# Varying an antibody against the Ignicoccus protein EYM_04550

The target was EYM_04550, a UPF0235 protein from Ignicoccus, and the sequence used may represent one domain of it. The antibody's modelled site lay across several strands and their neighbouring loops.

Target sequence: MEELVKVCVKPNSAKSEVVGWEGDCLVVRVDAPPERGKANKELIKLLKKYFKAKDIEIVKGATSKVKLIRVVK

Starting antibody Fv: VH: EVQLVESGGGLIQPGGSLRLSCAASGFTISSYDMSWVRQAPGKGLEWVSVIYTGGSTNYADSVKGRFTISRDNSKNTLYLQMSSLRAEDTAVYYCARGGLQALAYWGQGTMVTVSS VL: DIQMTQSPFTLSASVGDRVTITCRASQSIDGFLNWYQQKPGKAPKLLIYAADYRQSGVPSRFSGSESGTDFTLTISSLQPEDFATYYCQQLFSTPYTFGQGTKVEIK

Modelled complex:
Amino acid sequence: MEELVKVCVKPNSAKSEVVGWEGDCLVVRVDAPPERGKANKELIKLLKKYFKAKDIEIVKGATSKVKLIRVVK
Amino acid sequence: EVQLVESGGGLIQPGGSLRLSCAASGFTISSYDMSWVRQAPGKGLEWVSVIYTGGSTNYADSVKGRFTISRDNSKNTLYLQMSSLRAEDTAVYYCARGGLQALAYWGQGTMVTVSS
Amino acid sequence: DIQMTQSPFTLSASVGDRVTITCRASQSIDGFLNWYQQKPGKAPKLLIYAADYRQSGVPSRFSGSESGTDFTLTISSLQPEDFATYYCQQLFSTPYTFGQGTKVEIK
Repeated sequence: MEELVKVCVKPNSAKSEVVGWEGDCLVVRVDAPPERGKANKELIKLLKKYFKAKDIEIVKGATSKVKLIRVVK
Repeated sequence: EVQLVESGGGLIQPGGSLRLSCAASGFTISSYDMSWVRQAPGKGLEWVSVIYTGGSTNYADSVKGRFTISRDNSKNTLYLQMSSLRAEDTAVYYCARGGLQALAYWGQGTMVTVSS
Repeated sequence: DIQMTQSPFTLSASVGDRVTITCRASQSIDGFLNWYQQKPGKAPKLLIYAADYRQSGVPSRFSGSESGTDFTLTISSLQPEDFATYYCQQLFSTPYTFGQGTKVEIK
């Protein structure tokens, strides 16, 4: 089963963590710079664990702090 | 399998109140955003309200202050409490799983008619 | 509020035709757009999510695309079961507004 989640990313944080829901957005801090996909790789790793997901895909917003995420499983 | 079944529609006079129910099966209602969408006879779809996984809610301006979305996790049921009903609230009301997420699962709808 | 302007309102077509339906957003919505099909007396059915991702079980003749604030649903070869009303919906910000709908009817 697939589900879409809006995720709001705060890069360059002291640690990677899911902060919680703020309205329609899951707020996530990542311990990585935003450039060259580093924050995105850390985000995918974090969300796989959080959702216990088989797969996490950034569907829209790969270069944006606001992302649409597909959660598989 | 995922199923959503709305109930509680009917004929009501302007200014009246009505509570719609949406019984969910095949999933845990608290694990997903849940929405109400309505459709007036012969008209298009209108988003009404969402309750997010975290419990916060949002409403269309046309219903804000009059409608309340809620859920009872022990009954796996979504509600729409409607008050101060107007003729323009006449519609089929659908519940759907999702808000921000794609609305992939919809109920069959329940008809609300607001008429003198 | 984000307005979704859908065109045309009504479209007459024959089986086998290529059909194109357009939605225009009043501002950037970053591809946060879904397409739905609705037949009379039935609930809407999700076809396309995130502008160009086909929902599971939806025939490959349905596709979505985006260019700026313009979003397009294409049916490459219209089938008898595709005569329906189609809606777009933006999910970028509340209220999650729908387009007015496009009725595709037999010519």

Antibody residues carry the prefix HC (heavy chain) or LC (light chain), and all others belong to the target. Numbering runs sequentially along each chain. Every structure and outcome here was computed, not measured.

In the starting model, the HC lay against the target's N-terminal stretch and its loop at G23 and D24. LC F32 rested on target K6 and L68, while LC D52 and LC E66 formed salt bridges with target K60. Each variant was built from, and compared with, the best design so far, called the incumbent.

## LC G31Q

LC G31, in CDR-L1, only grazed target K60. The change to glutamine severely compromised predicted affinity, and no reliable pose emerged. Glycine tolerates tight spaces and unusual backbone angles, either of which may have mattered here.

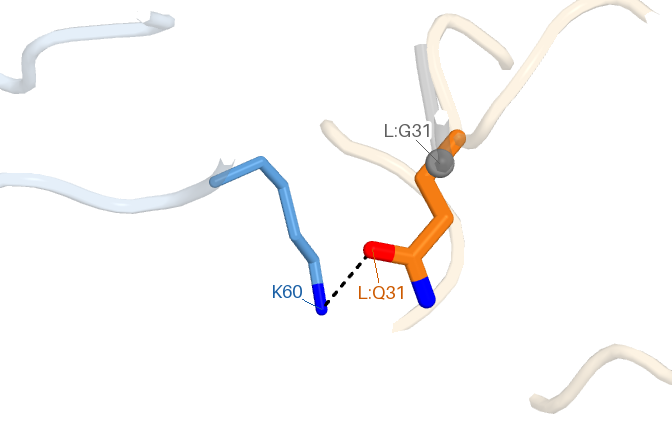
LC G31Q beside target K60, with the old side chain gray, the new one orange and the target's residues blue. The close-ups each come from a single predicted structure, whose polar contacts are dashed; the text goes by what most predictions agree on, which may be fewer bonds.

## LC D30N

LC D30, also in CDR-L1, made only marginal contact with K60. The predicted affinity conferred by asparagine exceeded that of the incumbent, and the change was carried forward.

LC N30 hydrogen-bonded to S64 and the backbone of V66. LC F92 also settled against V66, while HC Y32 left E3. Unlike aspartate, asparagine can donate a side-chain hydrogen bond, which probably suited this strand and its adjoining loop.

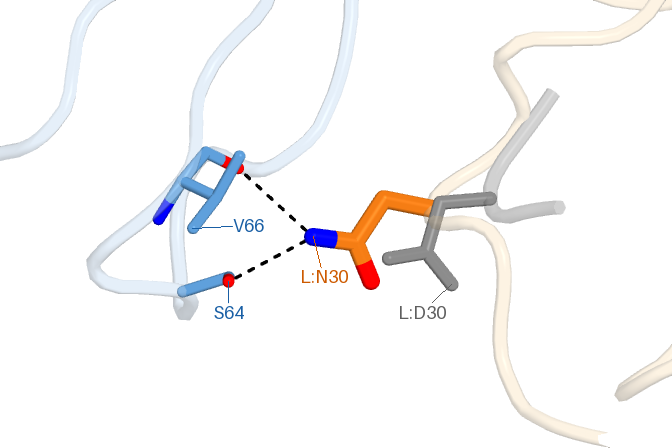
LC D30N with target S64 and V66.

## LC A50D

LC A50, in CDR-L2, rested against K60. For the aspartate variant, predicted binding deteriorated sharply, and the complex could not be modelled with confidence. Although an acid can pair with lysine, LC D52 and LC E66 already did so, and another may have crowded or repelled them.

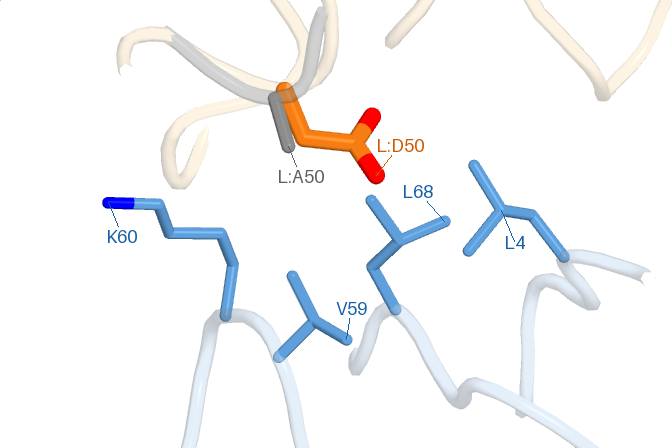
LC A50D, overlaid on the earlier pose, with target L4, V59, K60 and L68.

## HC A102G + LC Y96D

HC A102, in CDR-H3, had no consistent target contact, while LC Y96, in CDR-L3, hydrogen-bonded to D24. The prediction was that the pair left binding about unchanged, so the incumbent stayed.

Neither new residue held a contact. HC L100 shifted from D24 to V5 and L68, and LC F32 reached V66. This packing may have offset the lost hydrogen bond.

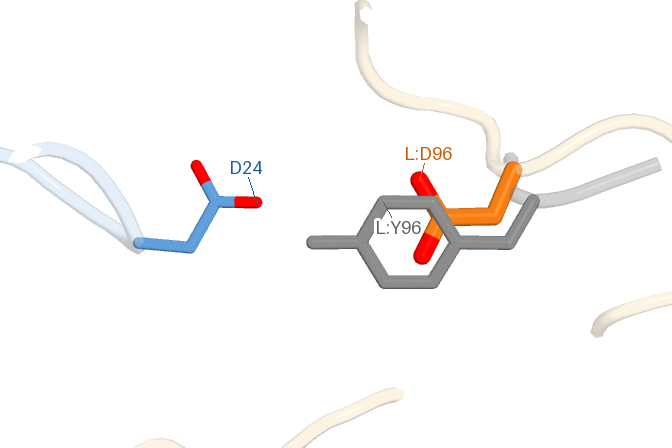
LC Y96D with target D24.

## LC N30E

LC N30 hydrogen-bonded to S64 and the V66 backbone. The change to glutamate compromised predicted affinity. The S64 bond survived, but the V66 bond vanished, as did the packing of LC F32 on K67 and LC F92 on V66. A longer side chain with no donor probably could not satisfy that backbone.

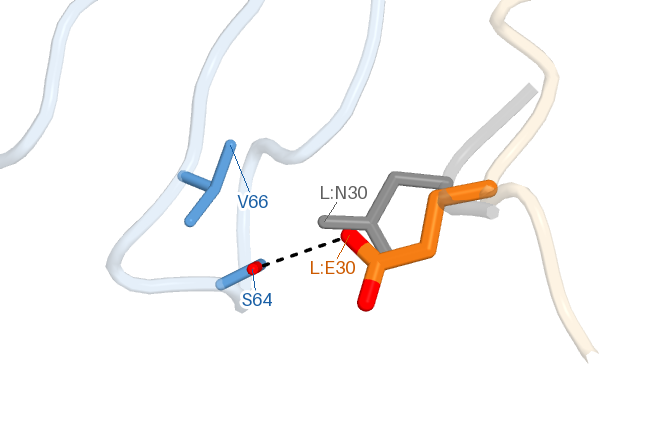
LC N30E with target S64 and V66.

## LC L91K

LC L91, in CDR-L3, just brushed K6. The computed affinity conferred by lysine exceeded the incumbent's, and this variant took its place.

LC K91 formed a salt bridge with D24, and its backbone hydrogen-bonded to K6. HC L100 moved from K6 and D24 to L4, and HC Q101 reached L68. Pairing with the target's acid probably outweighed the new approach of the similarly charged HC D33 to D24.

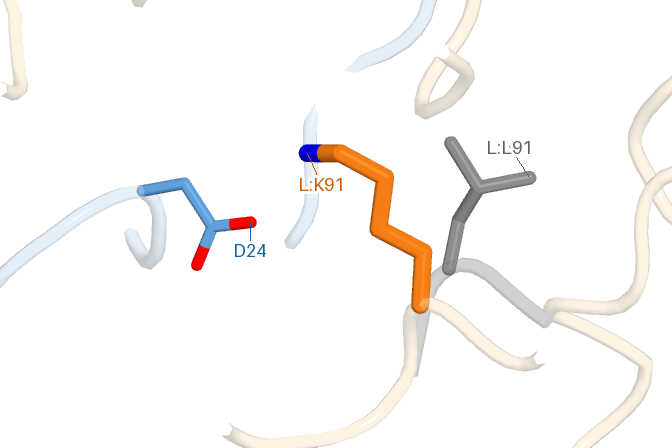
LC L91K with target D24.

## HC S56Y + LC F92Q

HC S56, in CDR-H2, lightly touched G23. LC F92, in CDR-L3, lay against V66 and bonded to K6 through its own backbone. For this variant, predicted binding deteriorated greatly, with no trustworthy pose. Added bulk near G23 or lost hydrophobic contact at V66 could have been responsible, but the effects were not separated.

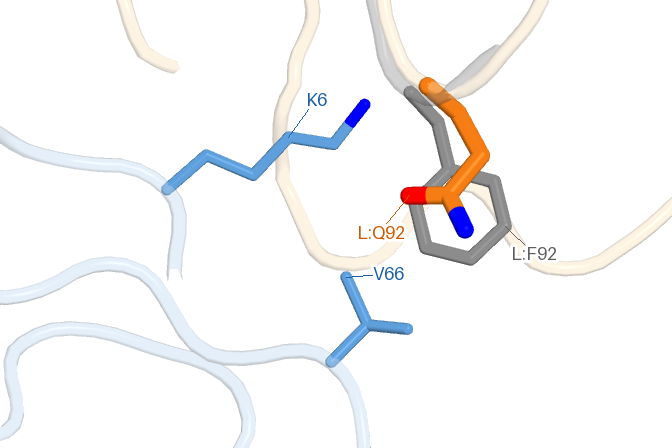
LC F92Q with target K6 and V66.

## HC D33W

HC D33, in CDR-H1, sat close to the like charge of D24. Tryptophan was predicted to weaken binding greatly.

Its ring lay against target W21 and D24, but LC K91 lost its salt bridge and backbone hydrogen bond, and LC F32 left V66. Relieving the repulsion with so large a residue apparently displaced more valuable interactions.

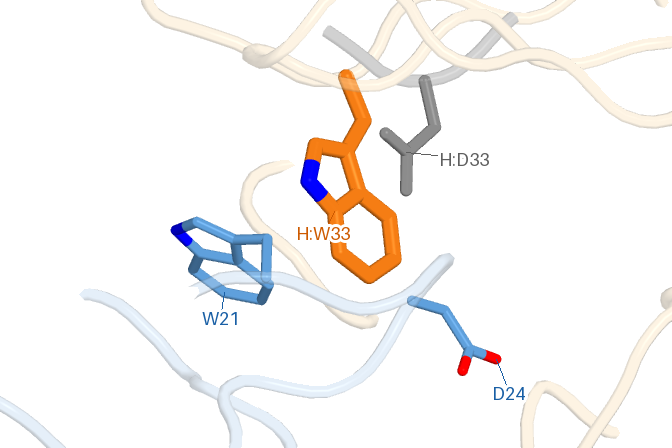
HC D33W with target W21 and D24.

## LC N30D

This change restored the starting aspartate where LC N30 bonded to S64 and the V66 backbone. It severely compromised predicted affinity and left no dependable pose. Losing the amide donor was the likely cause. The starting design had docked with aspartate here, so the cost may have grown once LC K91 was present.

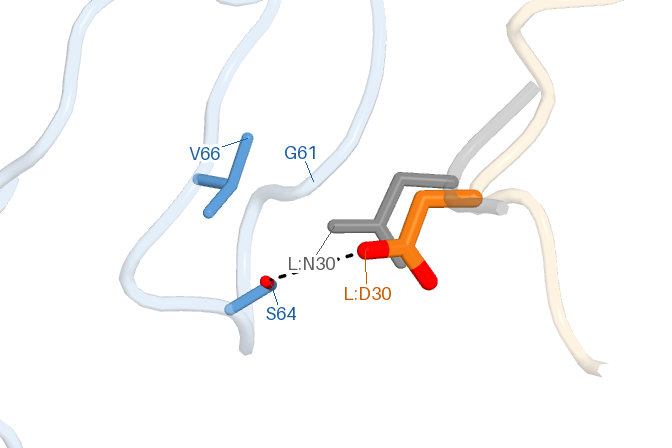
LC N30D with target G61, S64 and V66.

## HC Y52T + LC Y96R

HC Y52, in CDR-H2, covered G23 and D24, and LC Y96 hydrogen-bonded to D24. The predicted affinity conferred by the pair trailed the incumbent's by a wide margin, and the pose was uncertain. Threonine may have been too small to cover the loop, or arginine may have been unwelcome near LC K91.

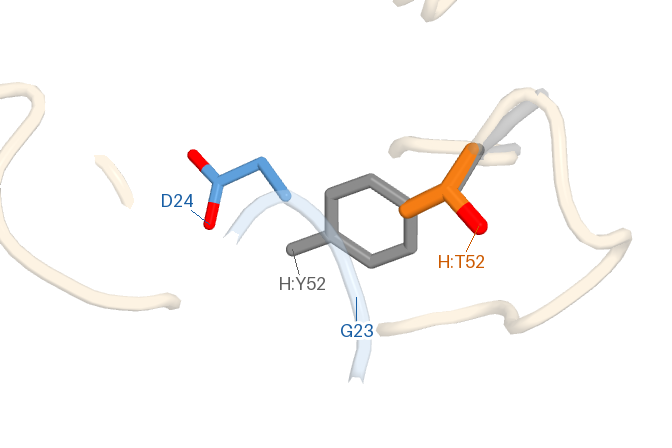
HC Y52T, overlaid on the earlier pose, with target G23 and D24.

## LC N30F

The amide of LC N30 engaged S64 and the V66 backbone. For the phenylalanine variant, modelled binding deteriorated sharply. The ring rested on G61 and S64 without hydrogen bonding, and LC Y53 lost its contact with V59 and its hydrogen bond to R70. Nonpolar packing seemed a poor substitute for the amide.

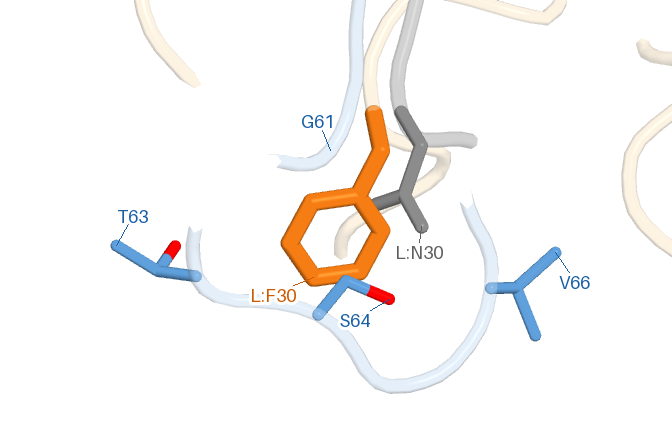
LC N30F with target G61, T63, S64 and V66.

## LC F92M

LC F92 leaned on V66 while its backbone bonded to K6. Methionine was predicted to leave binding essentially unchanged, and it was not adopted. The same contacts persisted, probably because the hydrogen bond needed no particular side chain and methionine supplied enough hydrophobic surface.

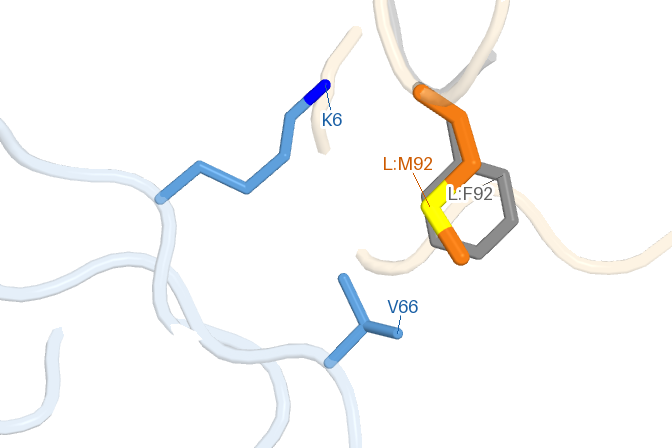
LC F92M with target K6 and V66.

## LC G31E + LC A51W

LC G31 and the CDR-L2 residue LC A51 each skimmed K60. Changing them together severely compromised predicted affinity, and no convincing pose was found. The result fitted a preference for small residues near K60, although neither change could be blamed alone.

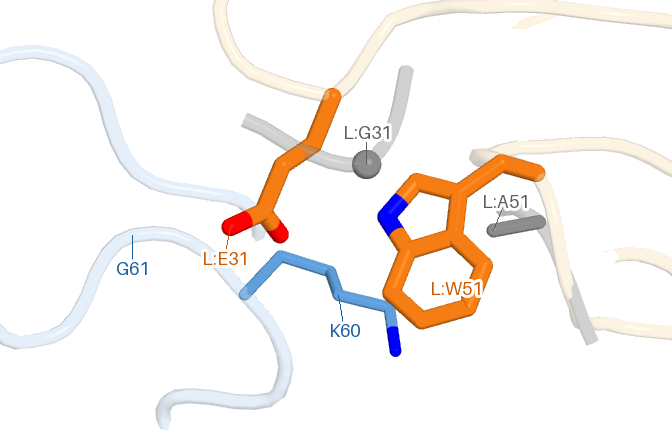
LC G31E + LC A51W with target K60 and G61.

## HC G99Q + LC S93Y

HC G99, in CDR-H3, had no lasting target contact, and LC S93, in CDR-L3, scarcely reached K6. The predicted affinity conferred by the pair exceeded the incumbent's, and both changes were kept.

HC Q99 still held no contact, and LC Y93 only grazed V66. The contacts did not explain the gain or show which change produced it.

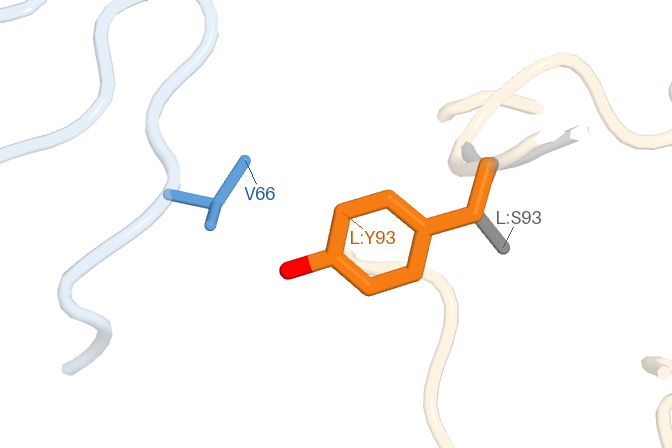
LC S93Y with target V66.

## HC D33W + HC Q101M

HC D33 lay near D24. HC Q101, in CDR-H3, hydrogen-bonded to the L4 backbone and nestled against L4 and L68. For this variant, computed binding deteriorated greatly.

HC W33 found no stable contact, and HC M101 kept only L68. The LC Y53 bond to R70 and the LC K91 backbone bond to K6 also disappeared. Methionine lacks glutamine's amide, but tryptophan alone had already been costly, so methionine's share remained unclear.

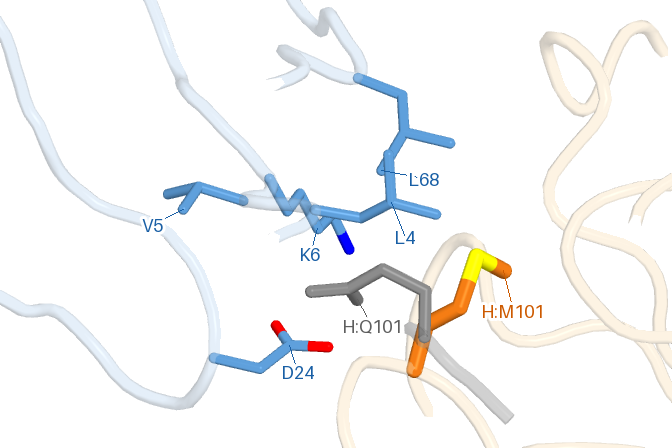
HC Q101M with target L4, V5, K6, D24 and L68.

## LC G31W

LC G31 made only glancing contact with K60. The prediction was that tryptophan weakened binding.

The ring spread over K60, G61, V66, K67 and L68, but LC N30 lost its hydrogen bonds and LC F32 left K67. The new packing apparently failed to repay its neighbours' losses. The smaller glutamine had suffered a larger drop in an earlier background, so bulk alone was unlikely to explain the preference for glycine.

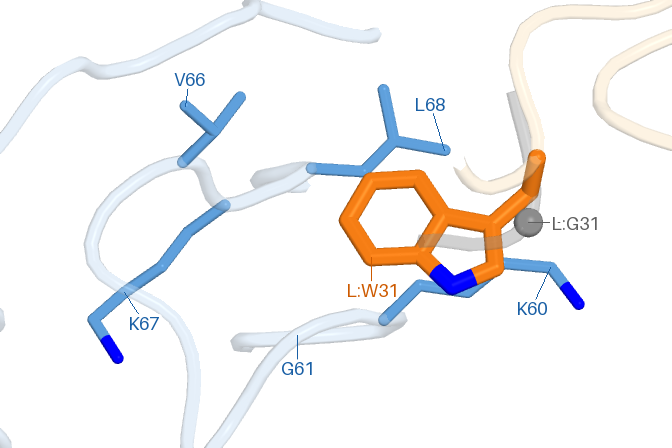
LC G31W with target K60, G61, V66, K67 and L68.

## LC N30K + LC Y53V

LC N30 bonded to S64 and the V66 backbone, while LC Y53, in CDR-L2, hydrogen-bonded to R70. The paired changes severely compromised predicted affinity. Lysine merely rested on S64, and valine made no consistent contact. Lost hydrogen bonds at either or both positions probably contributed.

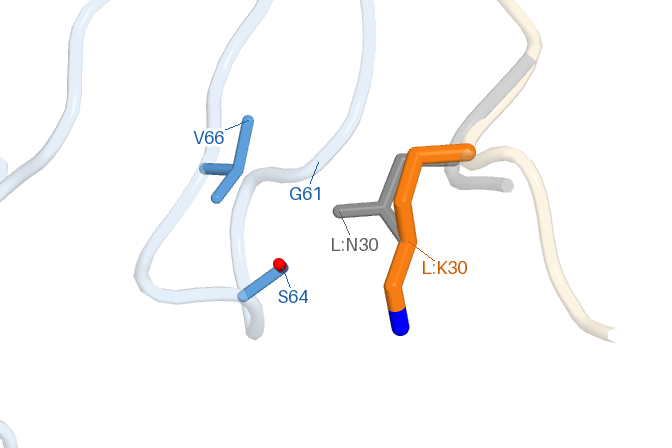
LC N30K with target G61, S64 and V66.

## LC N30Q

Glutamine lengthened by a methylene the side chain with which LC N30 bonded to S64 and V66. The predicted affinity it conferred trailed the incumbent's. LC Q30 touched S64 but formed no hydrogen bonds to the target, suggesting that the amide's reach mattered along with its chemistry.

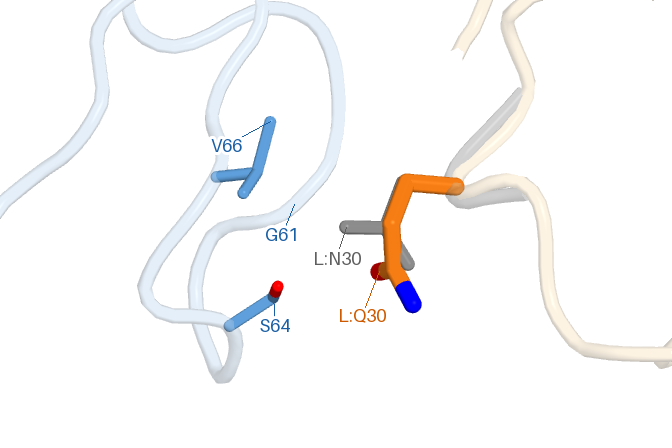
LC N30Q with target G61, S64 and V66.

## The final design

The best design combined LC D30N + LC L91K + LC S93Y + HC G99Q. Its predicted binding was far better than that of the starting antibody, and its interface was modelled with confidence.

Final sequence: VH: EVQLVESGGGLIQPGGSLRLSCAASGFTISSYDMSWVRQAPGKGLEWVSVIYTGGSTNYADSVKGRFTISRDNSKNTLYLQMSSLRAEDTAVYYCARGQLQALAYWGQGTMVTVSS VL: DIQMTQSPFTLSASVGDRVTITCRASQSINGFLNWYQQKPGKAPKLLIYAADYRQSGVPSRFSGSESGTDFTLTISSLQPEDFATYYCQQKFYTPYTFGQGTKVEIK

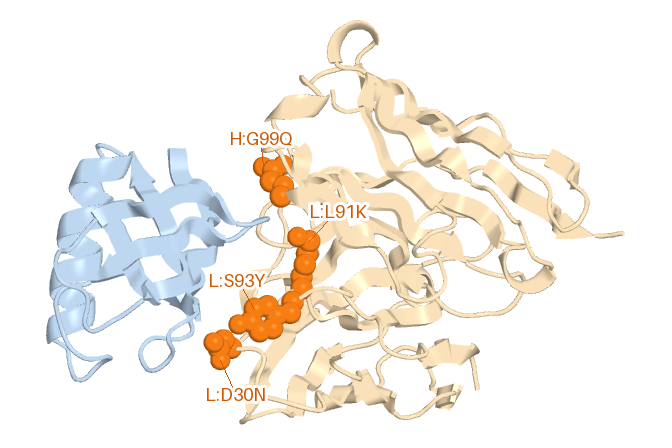
The whole final complex, with the target pale blue, the antibody pale orange and side chains that differ from the start as orange spheres.

## What this target wants from a binder

The predictions favored precisely placed polar groups, mostly on the LC. The clearest was asparagine at LC 30, bonding to S64 and the V66 backbone, where acidic, longer and aromatic side chains all fared worse. They also favored lysine at LC 91, paired with D24, and glycine at LC 31. At LC 92, either phenylalanine or methionine supplied hydrophobic contact with V66. HC Q99 and LC Y93 were favored as a pair, for unclear reasons.

The rest of the modelled interface used the acids LC D52 and LC E66 at K60, and hydrogen bonds from LC Y53 to R70, LC Y96 to D24 and HC Q101 to the L4 backbone. LC F32 covered K6, K67 and L68, HC Y52 covered G23 and D24, and HC L100 and LC Y49 covered L4. None of these was changed alone, so their individual needs remained less certain.

The predictions argued against larger or additional acidic side chains near K60, and against tryptophan at HC 33. New packing was a poor trade whenever it cost the hydrogen bonds of LC N30 or the salt bridge of LC K91.